# Substitutions in a minibinder against a HicB antitoxin

The target is a HicB-family antitoxin from Bacillota.

Target sequence: MLISYPALFYYSPKEGGSYYIYFPDLKGSGTQGDSVEEAMFMAGDYLGIVASHMLETGQKLPHRRDINHLSLSEDFPFKDDEEFKDFYDLENSFVSMICVDIEKYFESQKLVKKTLTIPKWSNDLGNRLNLNFSKVLTEAIEKIALK

Starting binder sequence: SSRRLSREELEEIAETLEENIEFIEEAMAKGGISLRDYFIMFLQYQRMRNELGDSFPPRREQEIIDEMRAEGKDEAETLKALLEAMYEVVKALL

Here is the predicted structure of the unmutated complex.
Amino acid sequence: MLISYPALFYYSPKEGGSYYIYFPDLKGSGTQGDSVEEAMFMAGDYLGIVASHMLETGQKLPHRRDINHLSLSEDFPFKDDEEFKDFYDLENSFVSMICVDIEKYFESQKLVKKTLTIPKWSNDLGNRLNLNFSKVLTEAIEKIALK
Amino acid sequence: SSRRLSREELEEIAETLEENIEFIEEAMAKGGISLRDYFIMFLQYQRMRNELGDSFPPRREQEIIDEMRAEGKDEAETLKALLEAMYEVVKALL
């Protein structure tokens, strides 16, 4: 099950260079990486863990802002502090969509049995289509949770 | 995948955590922490969390944030709680 959110990647040249990663739509500290590749990987991992935690605790995933309306300068979380302008090189900073498969991040991978009754026509159709009923049900629940 | 930290690396993290906890306590006693000092410690916290990997994952951070919000705690109190929780993990690994 794929989800995506925009993230802001702030580059600091200090101490050999690193990226601070901020998700404007998510709660929490964000993450860091020491290269573009590591930062992108850490951003995906962070998004997967945070989003799975929100769903498992009964929270709704937040509204995703349009990436085309994000600005590195305007959406910087500490923009009201003039001292922070010297921490980041905005010319080497960027905005990117982060996409992750959230299903693998859920804390409980334990399977449970659930006994259900479905109409015969639905059962017969699913069998003819060679469906995995458990997988179809799981995917349907995930889609409802992301509405 | 997580990387195991050496005892020396864990001791360095523990020392940094002790120093930052003391700094927040002193700053709060003097009327609060500056936004700049908060952000510097926040970045240090993120680096230590990433080094600890599975020993202190972002899920643990989210749990603490949820708890602190439910108690009506502010950002400085929340950062202190995160550092203290991380310190307990590091001490247990040592």

All structures and binding effects here are computed predictions; none is measured in a laboratory.

## R to A at position 47

The binder's R47, in helix 2, hydrogen-bonds to target Q32. The alanine candidate comes out behind in the prediction and is dropped. It cannot be placed reliably on the target, so losing that bond is only a possible cause.

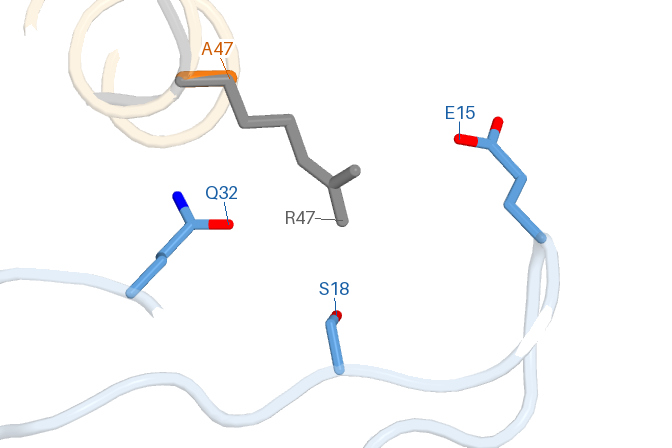
R (gray) to A (orange) at position 47, overlaid on the parent pose, with target E15, S18 and Q32 (blue). Here and below, any dashes link polar atoms that lie close in one sampled model; the text goes by what most predictions agree on, which may be fewer bonds.

## Q to L at position 62

In binder helix 3, Q62 hydrogen-bonds to the backbone of target K27 and rests against V50 and H53. Leucine is predicted to be beneficial, and this candidate becomes the parent sequence. L62 touches all three residues without the bond, suggesting that nonpolar packing suits this patch.

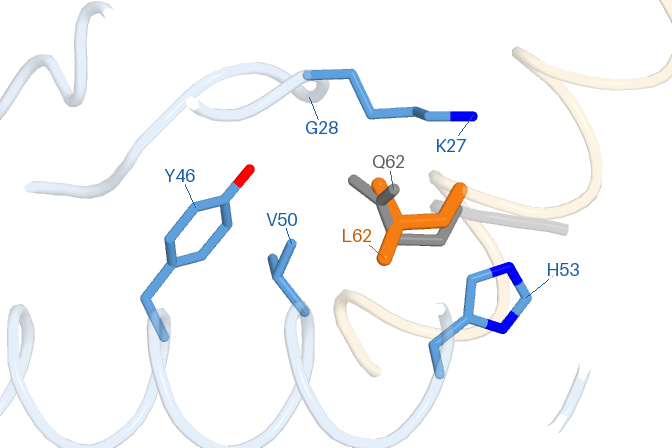
Q to L at position 62, with target K27, V50 and H53.

## R to L at position 59

Binder R59, in helix 3, forms a salt bridge with target E56, hydrogen-bonds to S52 and the Y105 backbone, and touches E107. Leucine makes binding less likely, by the model, and is not kept. It meets only target H53, and the lost polar contacts probably explain the decline.

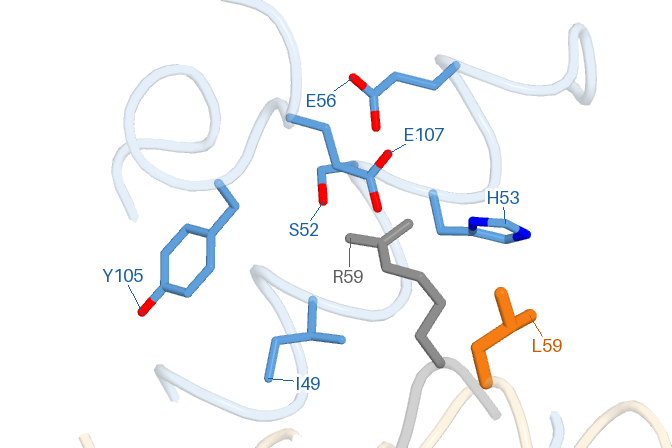
R to L at position 59, with target S52, H53, E56 and Y105.

## Q to N at position 46, N to R at position 50, L to M at position 62

In helix 2, binder Q46 hydrogen-bonds to target S29, G30 and Q32, and binder N50 to target T31. Binder L62 lies against target K27, V50 and H53. The combination is predicted to be deleterious, so the parent sequence stands.

N46 bonds only to target S29, R50 pairs with target D34 and E38, and M62 keeps leucine's partners. The new salt bridges may not repay the losses at position 46, though the effects cannot be separated.

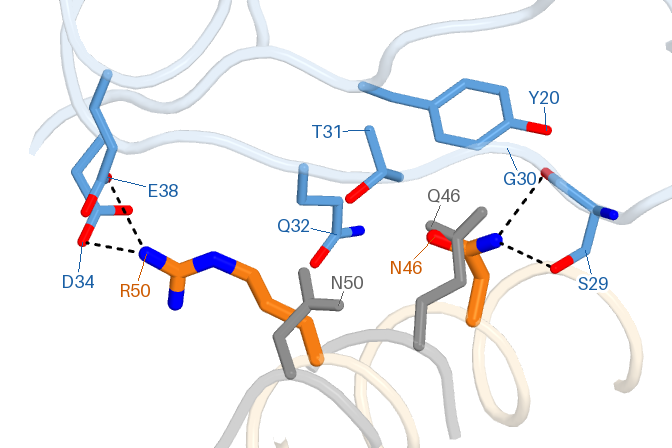
Q to N at position 46 and N to R at position 50, with target S29, Q32, D34 and E38.

## I to T at position 65

Binder I65, in helix 3, only grazes target G28. Threonine falls far behind in the prediction and is discarded. No dependable binding pose emerges. So slight a contact does not explain this; isoleucine may instead support the binder's own fold.

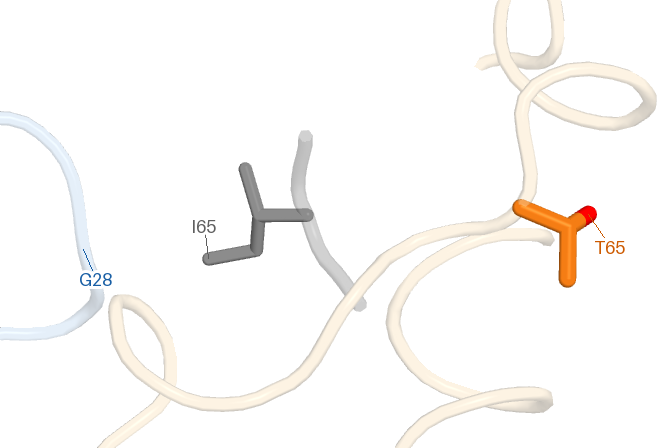
I to T at position 65, overlaid on the parent pose, with target G28.

## F to L at position 39, Q to V at position 46, P to I at position 58

Binder F39 sits among target aromatics Y20, F78, F84, F87 and Y88. Binder Q46 bonds to target S29, G30 and Q32, while binder P58 meets target Y46 and I49. This candidate comes out far ahead in the prediction and becomes the parent sequence.

L39 retains target F78 and F87, V46 rests on target T31 and Q32 without hydrogen bonds, and I58 keeps proline's partners. Replacing proline may steady helix 3, and valine may be easier to bury than glutamine, but no single substitution can take the credit.

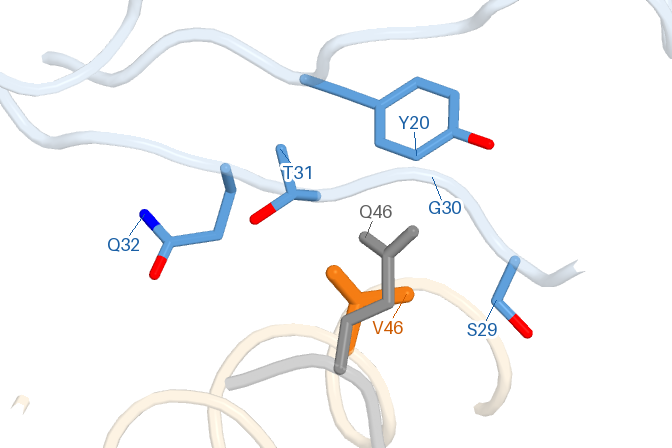
Q to V at position 46, with target S29, G30, T31 and Q32.

## F to L at position 42

In helix 2, binder F42 contacts target Y20, S29 and F78. Leucine is predicted to be neutral, so F42 stays. L42 keeps only target S29, which binder Y45 and V46 now also touch, perhaps compensating for the missing ring.

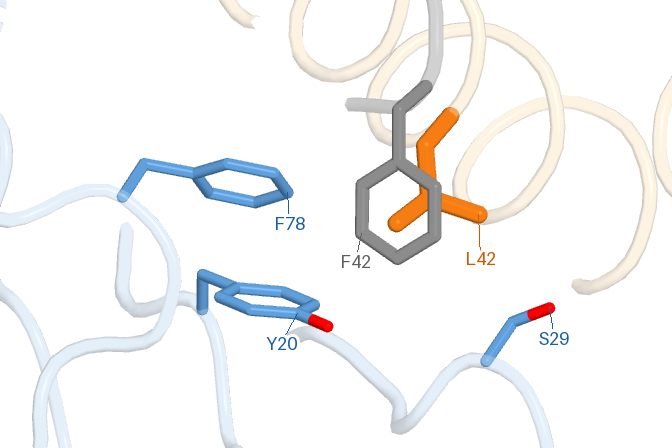
F to L at position 42, with target Y20, S29 and F78.

## L to E at position 35

Binder L35, also in helix 2, lies against target D81. Glutamate comes out level in the prediction, leaving the parent sequence unchanged. E35 brings a like charge near target D81, a repulsion that water may soften.

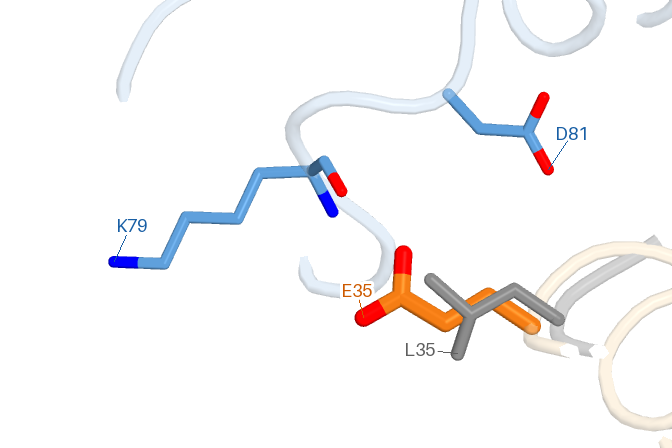
L to E at position 35, with target K79 and D81.

## R to K at position 49, R to K at position 59, D to I at position 66

Binder R49 bonds to the backbone of target G30. Binder R59 forms salt bridges with target E56 and E107, and binder D66 with target K27. By the model, this candidate is far less likely to bind, and it is set aside.

Its placement is too uncertain to assign contacts. Lysine lacks arginine's broad hydrogen-bonding group, and isoleucine cannot form a salt bridge, so any of the three could contribute.

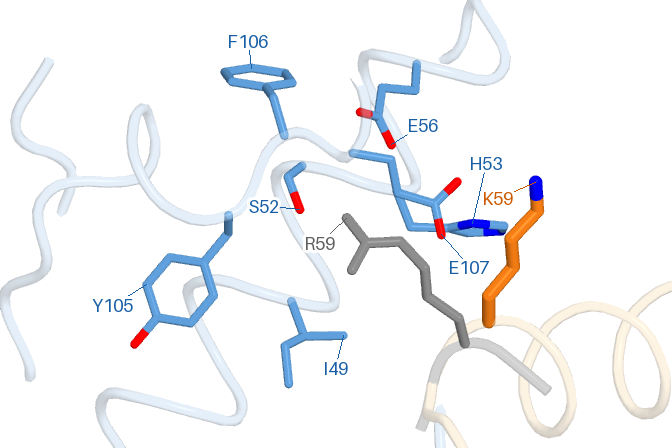
R to K at position 59, overlaid on the parent pose, with target S52, E56 and E107.

## L to I at position 35, R to E at position 49, E to K at position 61

Binder L35 touches target D81, while binder R49 and E61 hydrogen-bond to target G30 and S29, respectively. Together the substitutions are predicted to be strongly deleterious, and none is kept.

I35 shifts to target F78, K61 bonds to target S29 and G30, and E49 finds no stable partner. Reversing both charges plausibly upsets the polar network around this target loop.

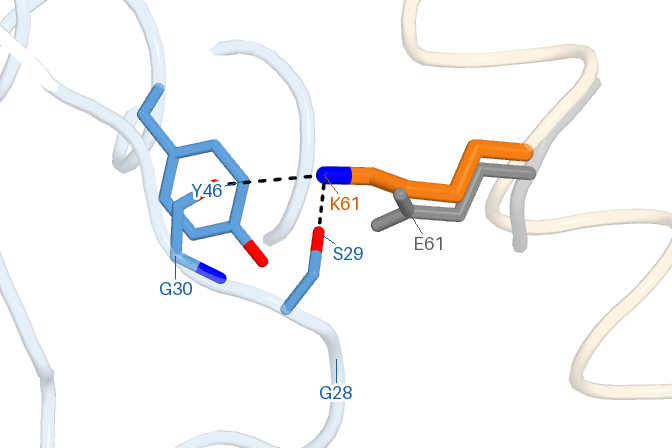
E to K at position 61, with target S29 and G30.

## L to E at position 35, F to L at position 42, R to E at position 69

Binder L35 meets target D81, and binder F42 meets target Y20, S29 and F78. In helix 3, binder R69 sits near the similarly positive target K27. The candidate comes out ahead in the prediction, and all three substitutions enter the parent sequence.

E35 lies near target D80, L42 touches target S29 and F78, and E69 forms a salt bridge with target K27. Since the first two are individually neutral, turning repulsion into attraction at position 69 is the likeliest explanation, although it is not tested alone.

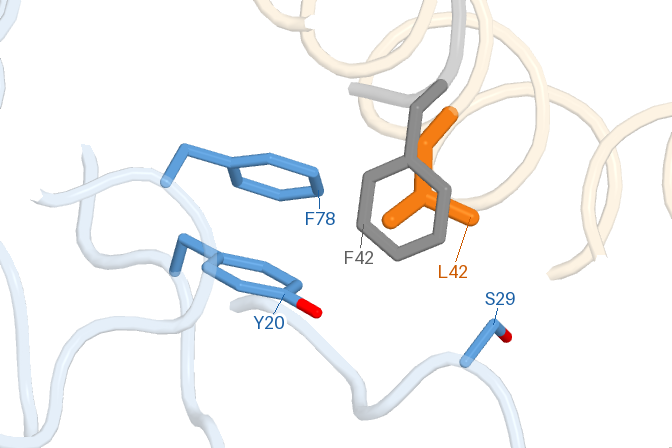
F to L at position 42, with target Y20, S29 and F78.

## R to E at position 36, V to I at position 46, R to Y at position 59

Binder R36 and R59 pair with target E83 and E56, respectively, and binder V46 touches target S29 and T31. The prediction puts this candidate behind, so the parent sequence holds.

I46 adds target Y20, but E36 faces a like charge in target E83, and Y59 only brushes target I49 and E107. Losing the arginine salt bridges probably outweighs any added packing.

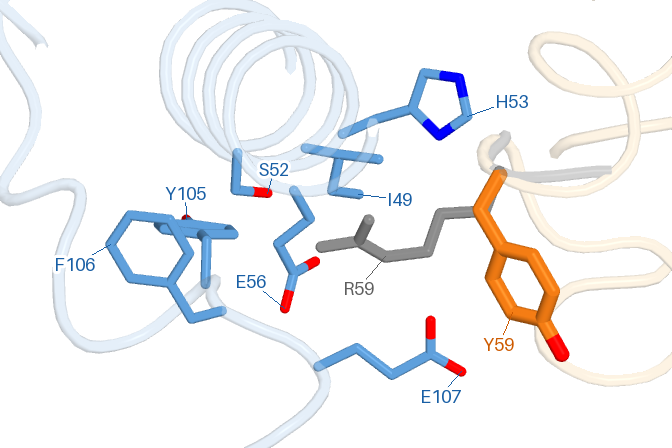
R to Y at position 59, with target I49, E56 and E107.

## L to H at position 62

Binder L62 now rests against target I49, V50 and H53. Histidine is about as likely to bind, by the model, and is not adopted. It contacts target K27, V50 and H53 and hydrogen-bonds to Y46, which may offset the cost of burying a more polar ring.

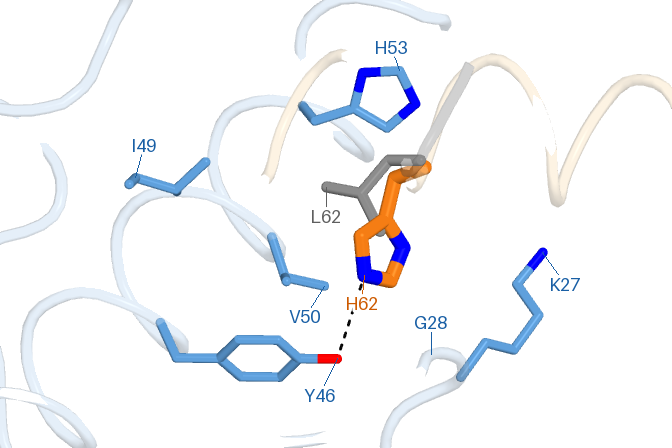
L to H at position 62, with target Y46, V50 and H53.

## R to H at position 36, Y to M at position 38, L to Y at position 62

Binder R36 pairs with target E83, binder Y38 touches target F78, and binder L62 covers the patch around target V50. The set is predicted to be neutral and is not carried forward.

H36 hydrogen-bonds to target D81 and E83, M38 keeps target F78, and Y62 bonds to target Y46 and the K27 and G28 backbones. These extra bonds may merely replace bonds to water.

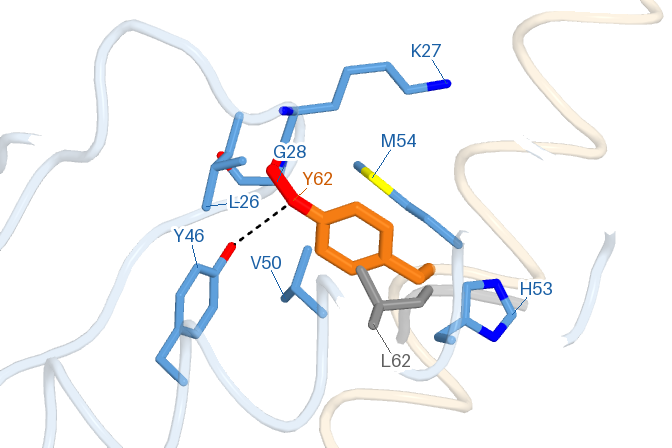
L to Y at position 62, with target K27, G28, Y46 and V50.

## E to S at position 35, R to A at position 47, D to S at position 74

Binder E35 lies near target D80, and binder R47 touches target Q32 and pairs with D34. D74, in a binder loop, has no lasting target contact. The prediction is essentially unchanged, and the parent sequence remains.

S35 skims target F78 and D81, A47 skims target Q32, and S74 stays unengaged. Alanine at position 47 is deleterious in the starting design, so its predicted cost apparently depends on the surrounding sequence.

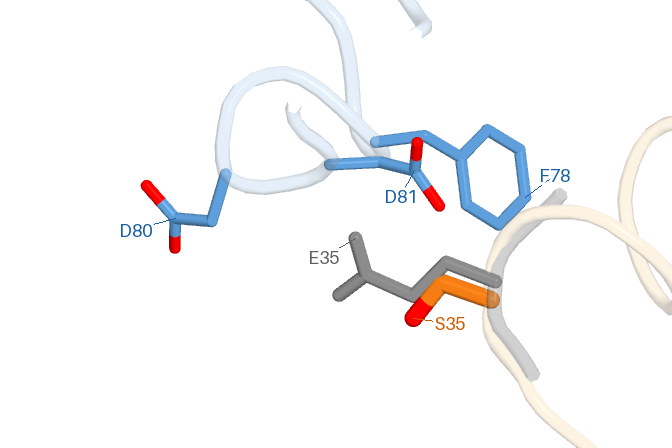
E to S at position 35, with target F78, D80 and D81.

## R to P at position 36, L to I at position 39, R to G at position 49

Binder R36 pairs with target E83, binder L39 contacts target F76, F78 and F87, and binder R49 bonds to target S29 and G30. The model rates this candidate less likely to bind, and it is dropped.

P36 touches target D81, I39 retains only target F78, and G49 loses contact. Besides thinning the interface, proline and glycine may destabilize helix 2.

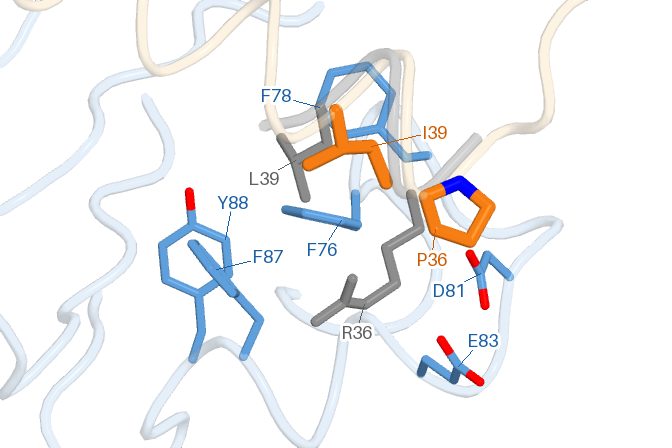
L to I at position 39 and R to P at position 36, with target F76, F78, E83 and F87.

## What the target wants from a binder

The best candidate carries E35, L39, L42, V46, I58, L62 and E69, and comes out far ahead of the start in the prediction.

Final binder sequence: SSRRLSREELEEIAETLEENIEFIEEAMAKGGISERDYLIMLLQYVRMRNELGDSFPIRRELEIIDEMEAEGKDEAETLKALLEAMYEVVKALL

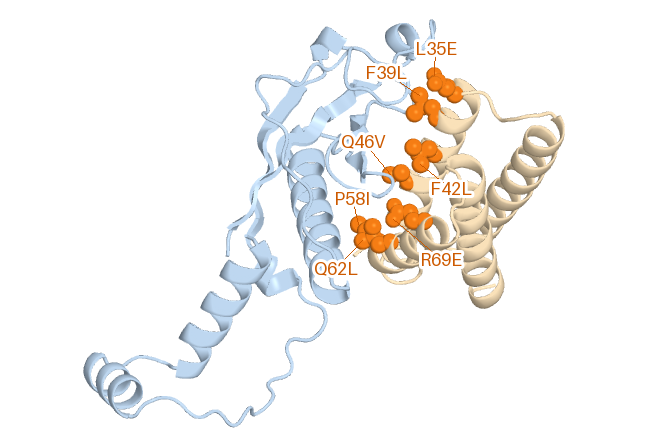
The final complex, with the target pale blue, the binder pale orange and side chains that differ from the start as orange spheres.

The predictions favor nonpolar side chains across binder helices 2 and 3: L39 against the target's phenylalanines, V46 against target S29 and T31, and I58 and L62 along the target helix spanning Y46 to H53. The first three are supported only as a group. Position 62 also accepts a hydrogen-bonding ring, and positions 35 and 42 tolerate some variation.

They also favor matched polar contacts: binder R59 beside target S52 and E56, and, on evidence from combined substitutions, binder R49 and E61 at target S29 and G30, and acidic binder residues 66 and 69 near target K27.

They disfavor leucine at position 59 and threonine in place of I65. Less certainly, they argue against a positive charge at position 69, a negative one at position 36, and proline or glycine within helix 2.